# Mutating a minibinder against a Clostridium DUF7832 protein

## The starting design

The starting design was a helical minibinder of 65 residues, set against a DUF7832 domain-containing protein from Clostridium. All structures and outcomes here were computed, and none was measured in a binding experiment.

Target sequence: MAVFDSYDNYYDKAMEAYCSSNKIQPKDINDEQNQIIIERSCVHIAFYIVWIINNKLEGDIHKEYDSEKLEKVRRKEMTGVDFFLTCCDGKLWSDDFSDKGLAFTEYYYASKEFMKDYVDFVFNELYDVPCEFNFNWDDFKKFEYVLDRRYKTFCEKSK

Starting binder sequence: MLSPEEQEEILQAVAPDVLVAVFYEGRFSSRVTNLAREAVHTYKGDRSEAFEILVELAEAVAEEQ

The two are predicted to dock like this:
Amino acid sequence: MAVFDSYDNYYDKAMEAYCSSNKIQPKDINDEQNQIIIERSCVHIAFYIVWIINNKLEGDIHKEYDSEKLEKVRRKEMTGVDFFLTCCDGKLWSDDFSDKGLAFTEYYYASKEFMKDYVDFVFNELYDVPCEFNFNWDDFKKFEYVLDRRYKTFCEKSK
Amino acid sequence: MLSPEEQEEILQAVAPDVLVAVFYEGRFSSRVTNLAREAVHTYKGDRSEAFEILVELAEAVAEEQ
Repeated sequence: MAVFDSYDNYYDKAMEAYCSSNKIQPKDINDEQNQIIIERSCVHIAFYIVWIINNKLEGDIHKEYDSEKLEKVRRKEMTGVDFFLTCCDGKLWSDDFSDKGLAFTEYYYASKEFMKDYVDFVFNELYDVPCEFNFNWDDFKKFEYVLDRRYKTFCEKSK
Repeated sequence: MLSPEEQEEILQAVAPDVLVAVFYEGRFSSRVTNLAREAVHTYKGDRSEAFEILVELAEAVAEEQ
């Protein structure tokens, strides 16, 4: 059982950026602001898990217990952040994936190649800074091409 | 026109592993992070100015390594 990522690894980074941008002190963060910070801390994970769900690579725990929410994500009626925080308890671990999804996640996410692609995309395509923006579907749609290419390469190597 | 050396410095400063270190691993000062932010926000409006900021970023990264 492996934990690949968690929103709390990036909370402090998101919080510092939020407080600097909004000219407030960390001790003055209210609940609504804290939720924004949490959501911004995991946009990269949310992009990954949406792509997993769209490619039917989610694990049996989600297929059995979260089937309605999986379909909401596929229809863009539920964001990847909402799914990650509510259905995955803010942690990305091996039970979130099918056997094939897990193999890809070990190959691409655990090797840090995912994070490199994500920050490159955020910097060069979005003209933005990680952990400083909200999840949105237009940004995901642009990043989806990167994930599709990486998966194609992985499938070719694993044949 | 950027010299080959300046091009190399810019590539090193925006390399994905450096960006991960800057934005996610906290291995650089707020000066480096702020330079990266400034470059990103300047790029659309004035590419020449953004490149000058990226050169400064490359220098700051080198100094902090």

The binder's first helix lay along a target helix, with V14, P16, D17, L19 and V20 covering target M115, K116, V119, D120 and F123. Binder F23 rested on target V129 and P130, while binder Y24 reached among target Y10, H44, M115, V119, P130 and C131. From the second helix, R37, V40, Y43 and K44 met the target loop running from Y127 to E132.

Each trial mutated the parent, the best design so far, and was compared with it.

## Trial 1: V20L

V20L, in the first helix, lowered predicted affinity. Valine had touched target M115, K116 and V119, and leucine kept only M115 and V119. Binder P16 also lost target K116, and binder V40 lost target Y127, so the longer side chain may have shifted the binder. Valine stayed.

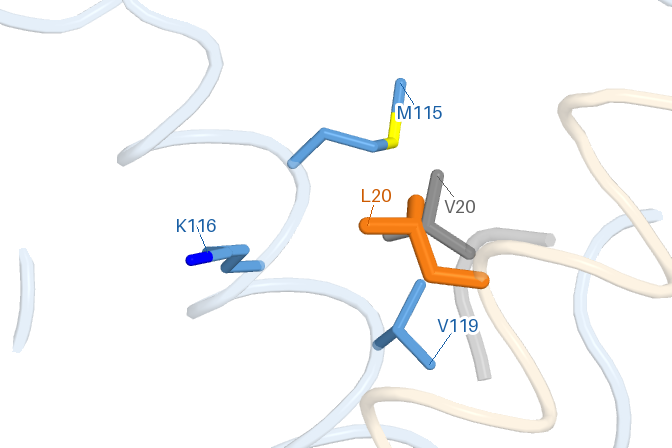
V20L beside target M115, K116 and V119, with the old side chain gray, the new one orange and target residues blue. In every panel, a dashed line is a polar contact in that particular model; some don't hold up in repeat predictions, and the text doesn't count them.

## Trial 2: P16R

P16R was predicted to weaken binding. Proline had sat against target K116 and D120, whereas arginine touched only D120, forming no salt bridge despite their opposite charges. New polar links from binder Q12 to target N124 and from binder R27 to target D12 evidently did not compensate, and proline was kept.

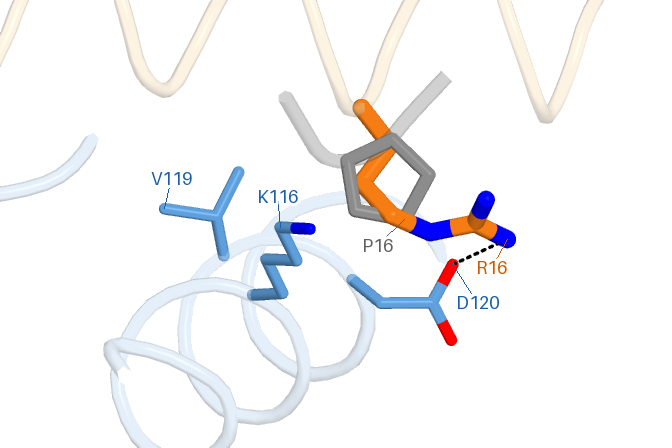
P16R with target K116, V119 and D120.

## Trial 3: Y43N

Y43N, in the second helix, gave a predicted gain. Tyrosine had leaned on target Y127 alone. Asparagine kept that contact, added target F123, and hydrogen bonded to N124 and the F123 backbone. Binder G26, R27 and A39 also picked up target K13, E16 and F123, respectively, suggesting a better overall fit. This variant became the parent.

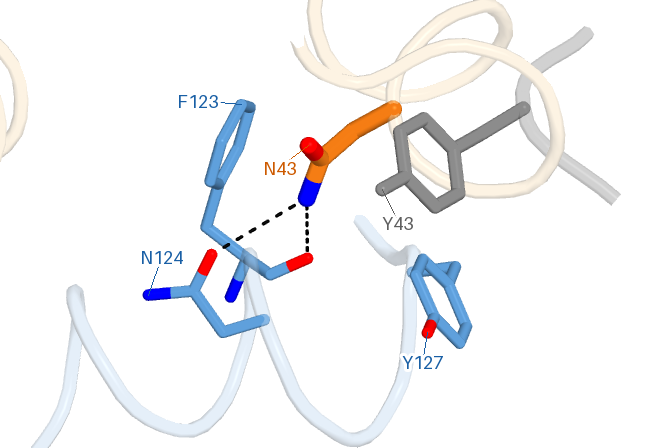
Y43N with target F123, N124 and Y127.

## Trial 4: L19I, V22H and Y24H

Together, L19I, V22H and Y24H caused a large predicted loss. In the parent, L19 covered target V119 and F123, the V22 backbone bonded to target K13, and Y24 occupied a largely hydrophobic site. The variant could not be placed reliably and was dropped, with no single mutation identifiable as the cause.

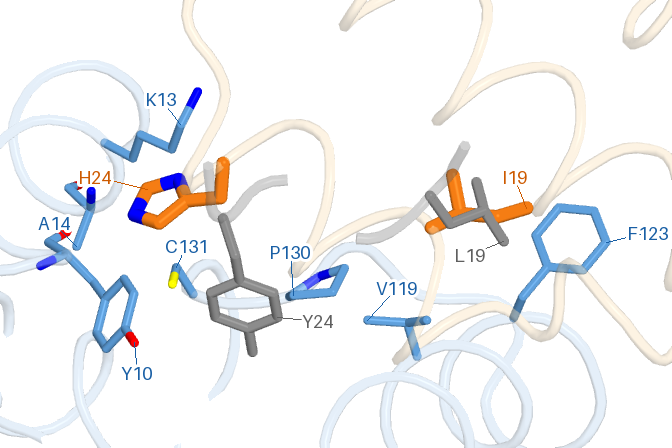
Y24H and L19I, laid onto the parent's pose, near target Y10, V119, F123, P130 and C131.

## Trial 5: A39G

With A39G, predicted affinity fell sharply. The alanine methyl had rested on target F123, which glycine hardly reached. Lost nonpolar contact is a likely reason, and glycine may also have loosened the second helix. The parent was unchanged.

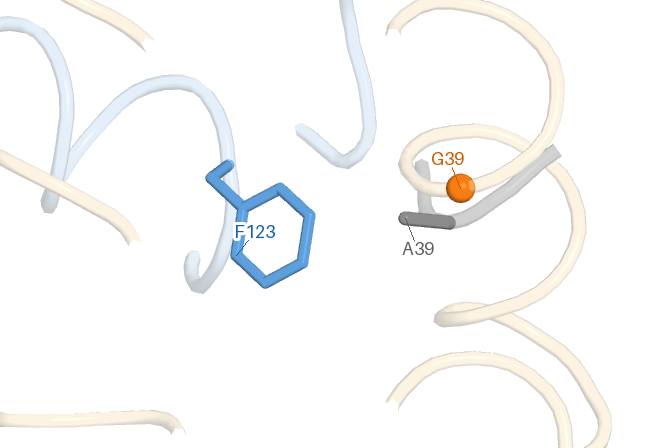
A39G beside target F123.

## Trial 6: V22A

V22A greatly decreased predicted affinity and was discarded. The backbone hydrogen bond to target K13 disappeared, as did the salt bridge from binder R27 to target E16. Alanine has the same backbone groups as valine, so the effect was probably indirect, perhaps a shift at the end of the first helix.

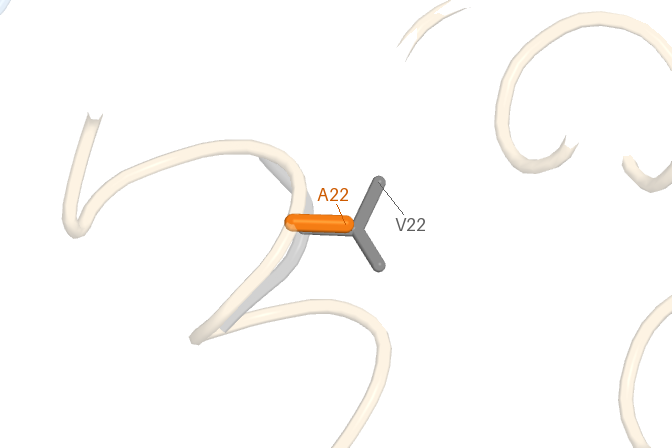
V22A, with no target residue near enough to be drawn.

## Trial 7: A39V

A39V brought a large predicted gain. Like alanine, valine contacted target F123, but binder L11 now joined it there and binder Q12 engaged target N124. Contacts with target K116 and Y118 were lost. Taken with the glycine result, this suggests that more nonpolar surface against F123 helped. The new parent carried A39V and Y43N.

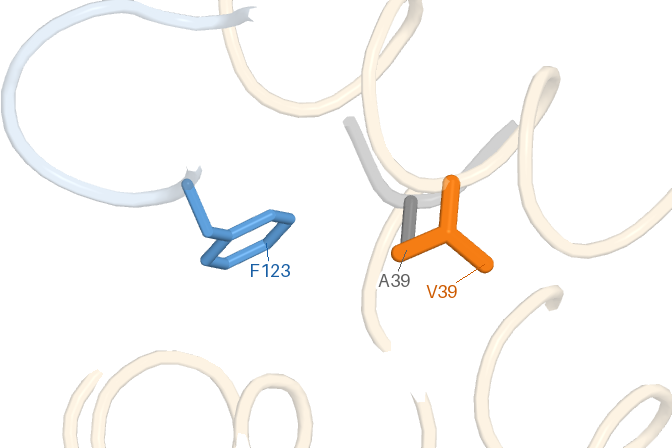
A39V beside target F123.

## Trial 8: N43Y

The reversion N43Y left predicted affinity about the same. In this parent, asparagine touched target F123 and Y127 without its earlier hydrogen bonds. Tyrosine touched both and bonded to target N124. The earlier advantage of asparagine apparently depended on its surroundings, but N43 was retained.

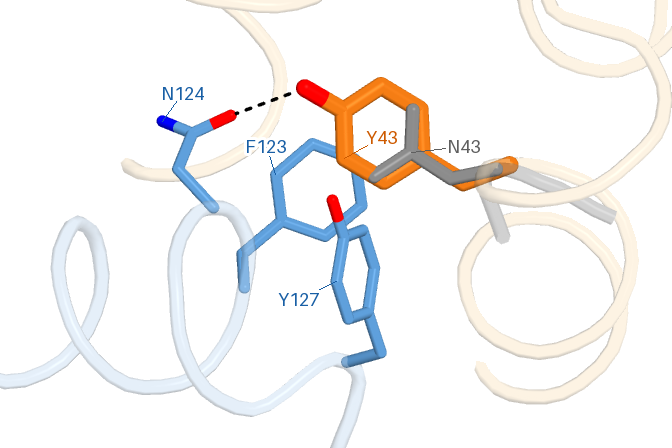
N43Y with target F123, N124 and Y127.

## Trial 9: P16Y

Predicted affinity was far lower with P16Y. Proline had by now settled against target V119, D120 and F123, and the variant had no dependable bound arrangement. A bulky ring may not fit where the helices approach so closely. Proline remained.

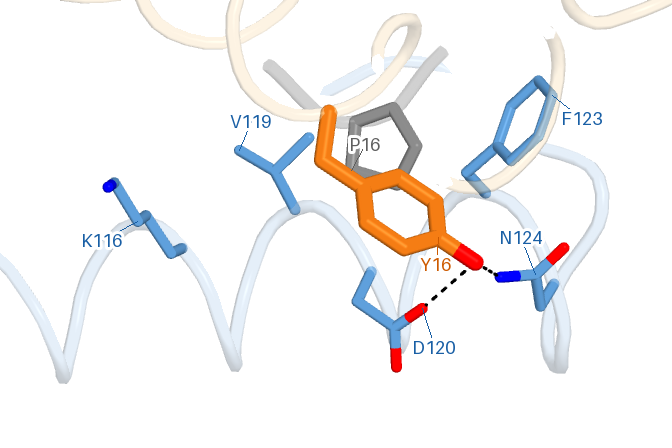
P16Y with target K116, V119, D120, F123 and N124.

## Trial 10: N43W

N43W was predicted to weaken binding substantially and was not kept. Tryptophan preserved the contacts with target F123 and Y127 and added a hydrogen bond to the F123 backbone, but binder R47 lost its bond to Y127. Since tyrosine was tolerated, the larger size or different shape of the indole may have been responsible.

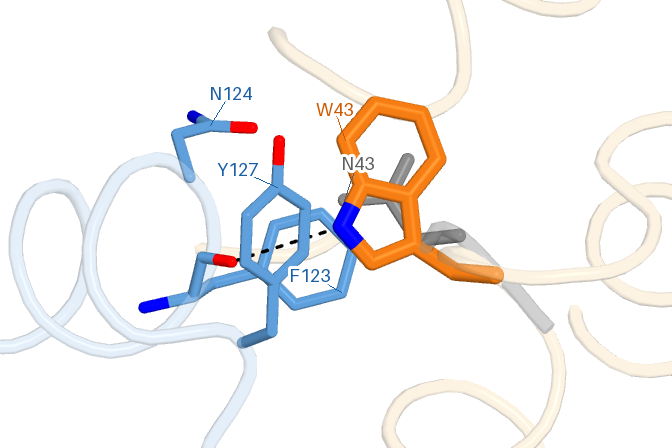
N43W with target F123, N124 and Y127.

## Trial 11: L11Q

L11Q, in the first helix, produced a large predicted loss. Leucine had lain against target F123, while glutamine found no lasting partner. Binder A15 also lost F123, and binder Q12 lost target N124. Contacts gained at target K116 and K13 seemingly could not replace hydrophobic cover for the ring, and leucine stayed.

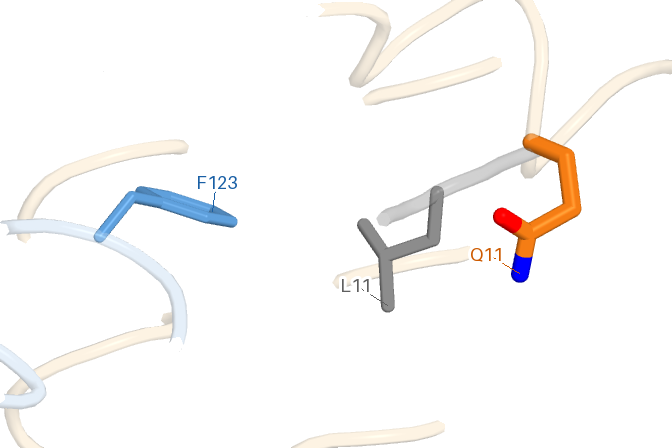
L11Q beside target F123.

## Trial 12: K44L

K44L made little difference to predicted affinity. Lysine and leucine both rested on target Y127, suggesting that this second-helix contact relied on hydrocarbon more than on charge. The parent kept lysine.

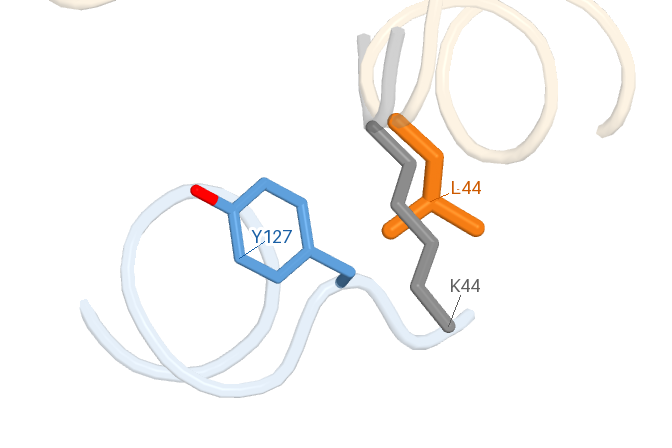
K44L beside target Y127.

## Trial 13: E25Q

Predicted affinity held steady with E25Q, which was not adopted. Glutamate, at the end of the first helix, had formed a salt bridge with target K112, and glutamine made no persistent contact. Salt bridges often contribute little when water competes for the charges, as may have happened here.

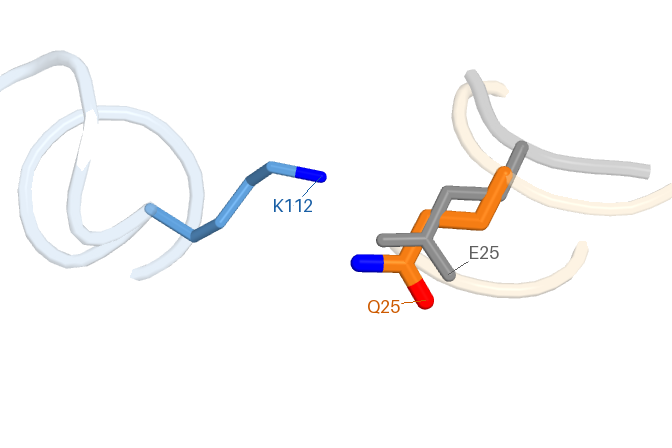
E25Q beside target K112.

## Trial 14: K44M

K44M left predicted affinity essentially unchanged. Methionine lay on target Y127 just as lysine had, further evidence that the positive charge was dispensable. Lysine again remained.

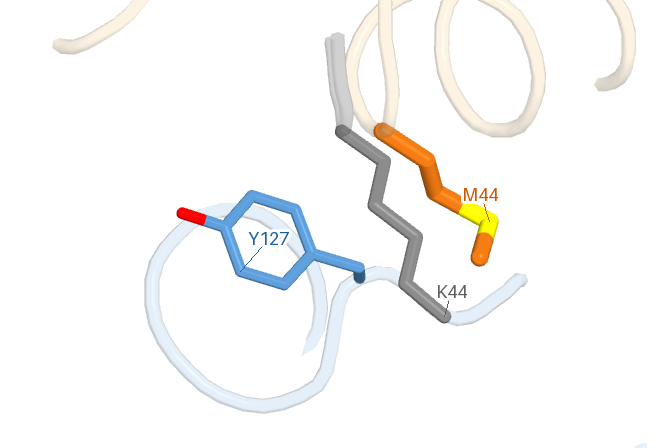
K44M beside target Y127.

## Trial 15: V20A, G26A and R37E

Combining V20A, G26A and R37E made predicted affinity fall steeply. V20 had touched target M115 and V119, the backbone of loop residue G26 had bonded to target K13, and R37 had paired with target E132. No reliable complex emerged, and the set was dropped. Reduced packing, loop strain and charge repulsion are all plausible but cannot be separated.

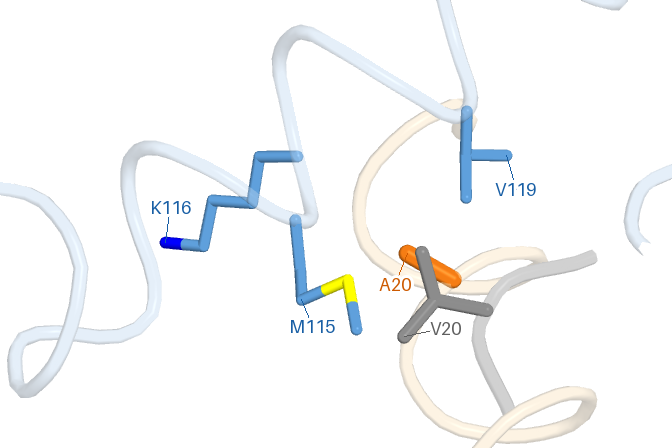
V20A with target M115, K116 and V119.

## Trial 16: Q12R, R27E and R47K

With Q12R, R27E and R47K together, predicted affinity rose. Binder position 12 kept its packing and backbone hydrogen bond with target N124. Loop position 27 only grazed the target before and after, and in the third helix K47 lacked the bond that arginine had made to target Y127. These contacts do not explain the gain. All three mutations entered the parent.

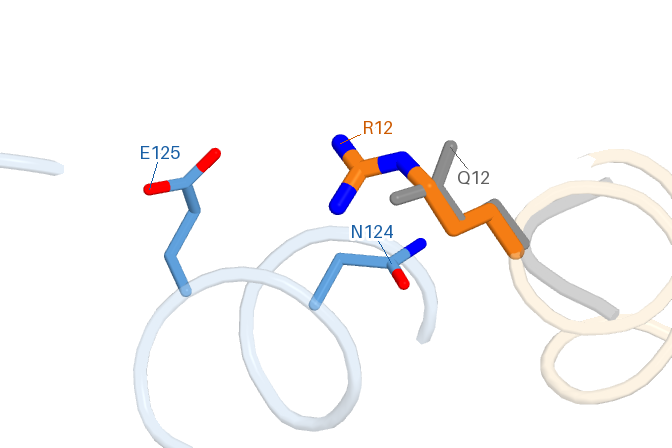
Q12R with target N124 and E125.

## Trial 17: V40N

V40N led to a large predicted loss. Valine had nestled among target F123, Y127, D128 and V129. Asparagine lost Y127, and farther away binder Y24 and G26 lost target C131 and K13, respectively. An amide probably paid a price for leaving water in this mostly nonpolar site, despite some new contacts elsewhere. Valine was kept.

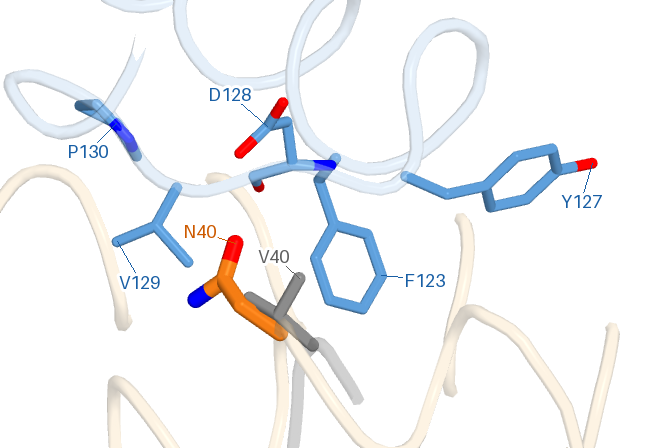
V40N with target F123, Y127, D128, V129 and P130.

## Trial 18: V39D

V39D was predicted to weaken binding greatly. Aspartate scarcely met target F123, where valine had packed, and binder G26 lost its bond to target K13. A carboxylate is likely a poor cover for that hydrophobic ring. The parent stood.

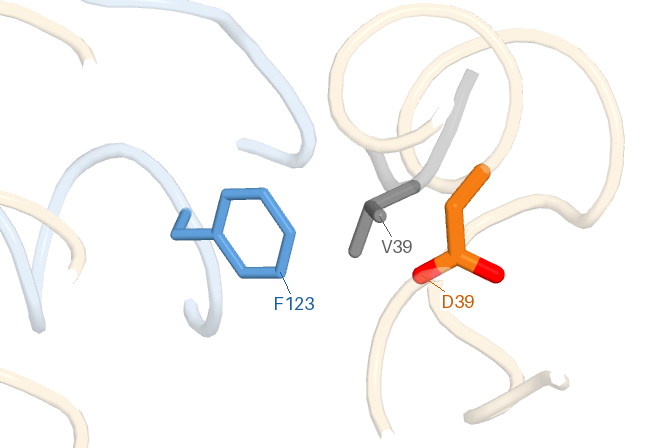
V39D beside target F123.

## Trial 19: P16D, D17N and V40G

Predicted affinity was much lower with P16D, D17N and V40G. D16 put a negative charge near target D120 and lost target V119 and F123, while G40 left the valine's site nearly empty. N17 gained a hydrogen bond to target K116. Repulsion and lost packing may both have contributed, though neither was isolated. None of these mutations was kept.

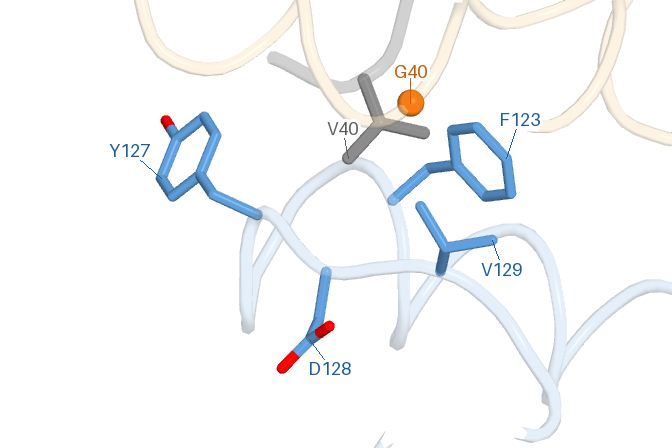
V40G with target F123, Y127, D128 and V129.

## The final design

The best design came from trial 16 and carried Q12R, R27E, A39V, Y43N and R47K. Its predicted affinity was far higher than that of the starting design, and its interface was modelled with confidence.

Final binder sequence: MLSPEEQEEILRAVAPDVLVAVFYEGEFSSRVTNLAREVVHTNKGDKSEAFEILVELAEAVAEEQ

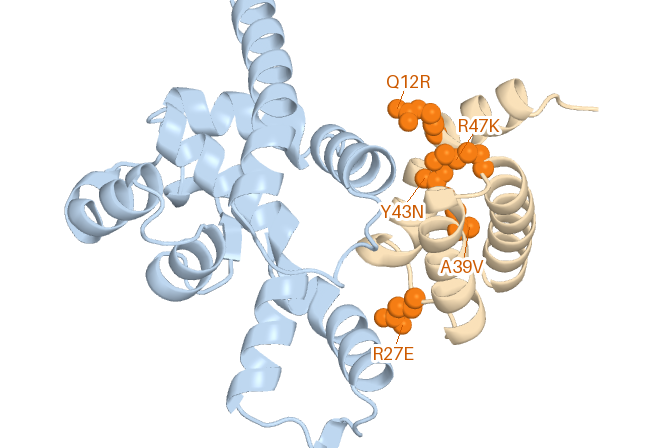
The final complex, with the target pale blue, the binder pale orange and side chains that differ from the start as orange spheres.

## What this target wants from a binder

The predictions favored nonpolar cover for target F123, supplied by binder L11, A15, P16, L19, V39 and V40. Single mutations supported leucine at 11 and valine at 39 and 40. At binder position 16, compact proline did better than arginine or tyrosine. Valine was preferred to leucine at 20 and to alanine at 22.

The favored design also kept aromatic F23 and Y24 against target P130, the G26 backbone bonded to target K13, and R37 paired with target E132, although none of these binder residues was tested alone. Binder position 43 accepted asparagine or tyrosine once V39 was present, 44 accepted lysine, leucine or methionine, and 25 did not need its charge.

The predictions argued against polar or charged side chains at binder positions 11, 39 and 40, glycine at 39, large residues at 16 and tryptophan at 43. Extra hydrogen bonds or salt bridges did not rescue variants that had lost packing around target F123.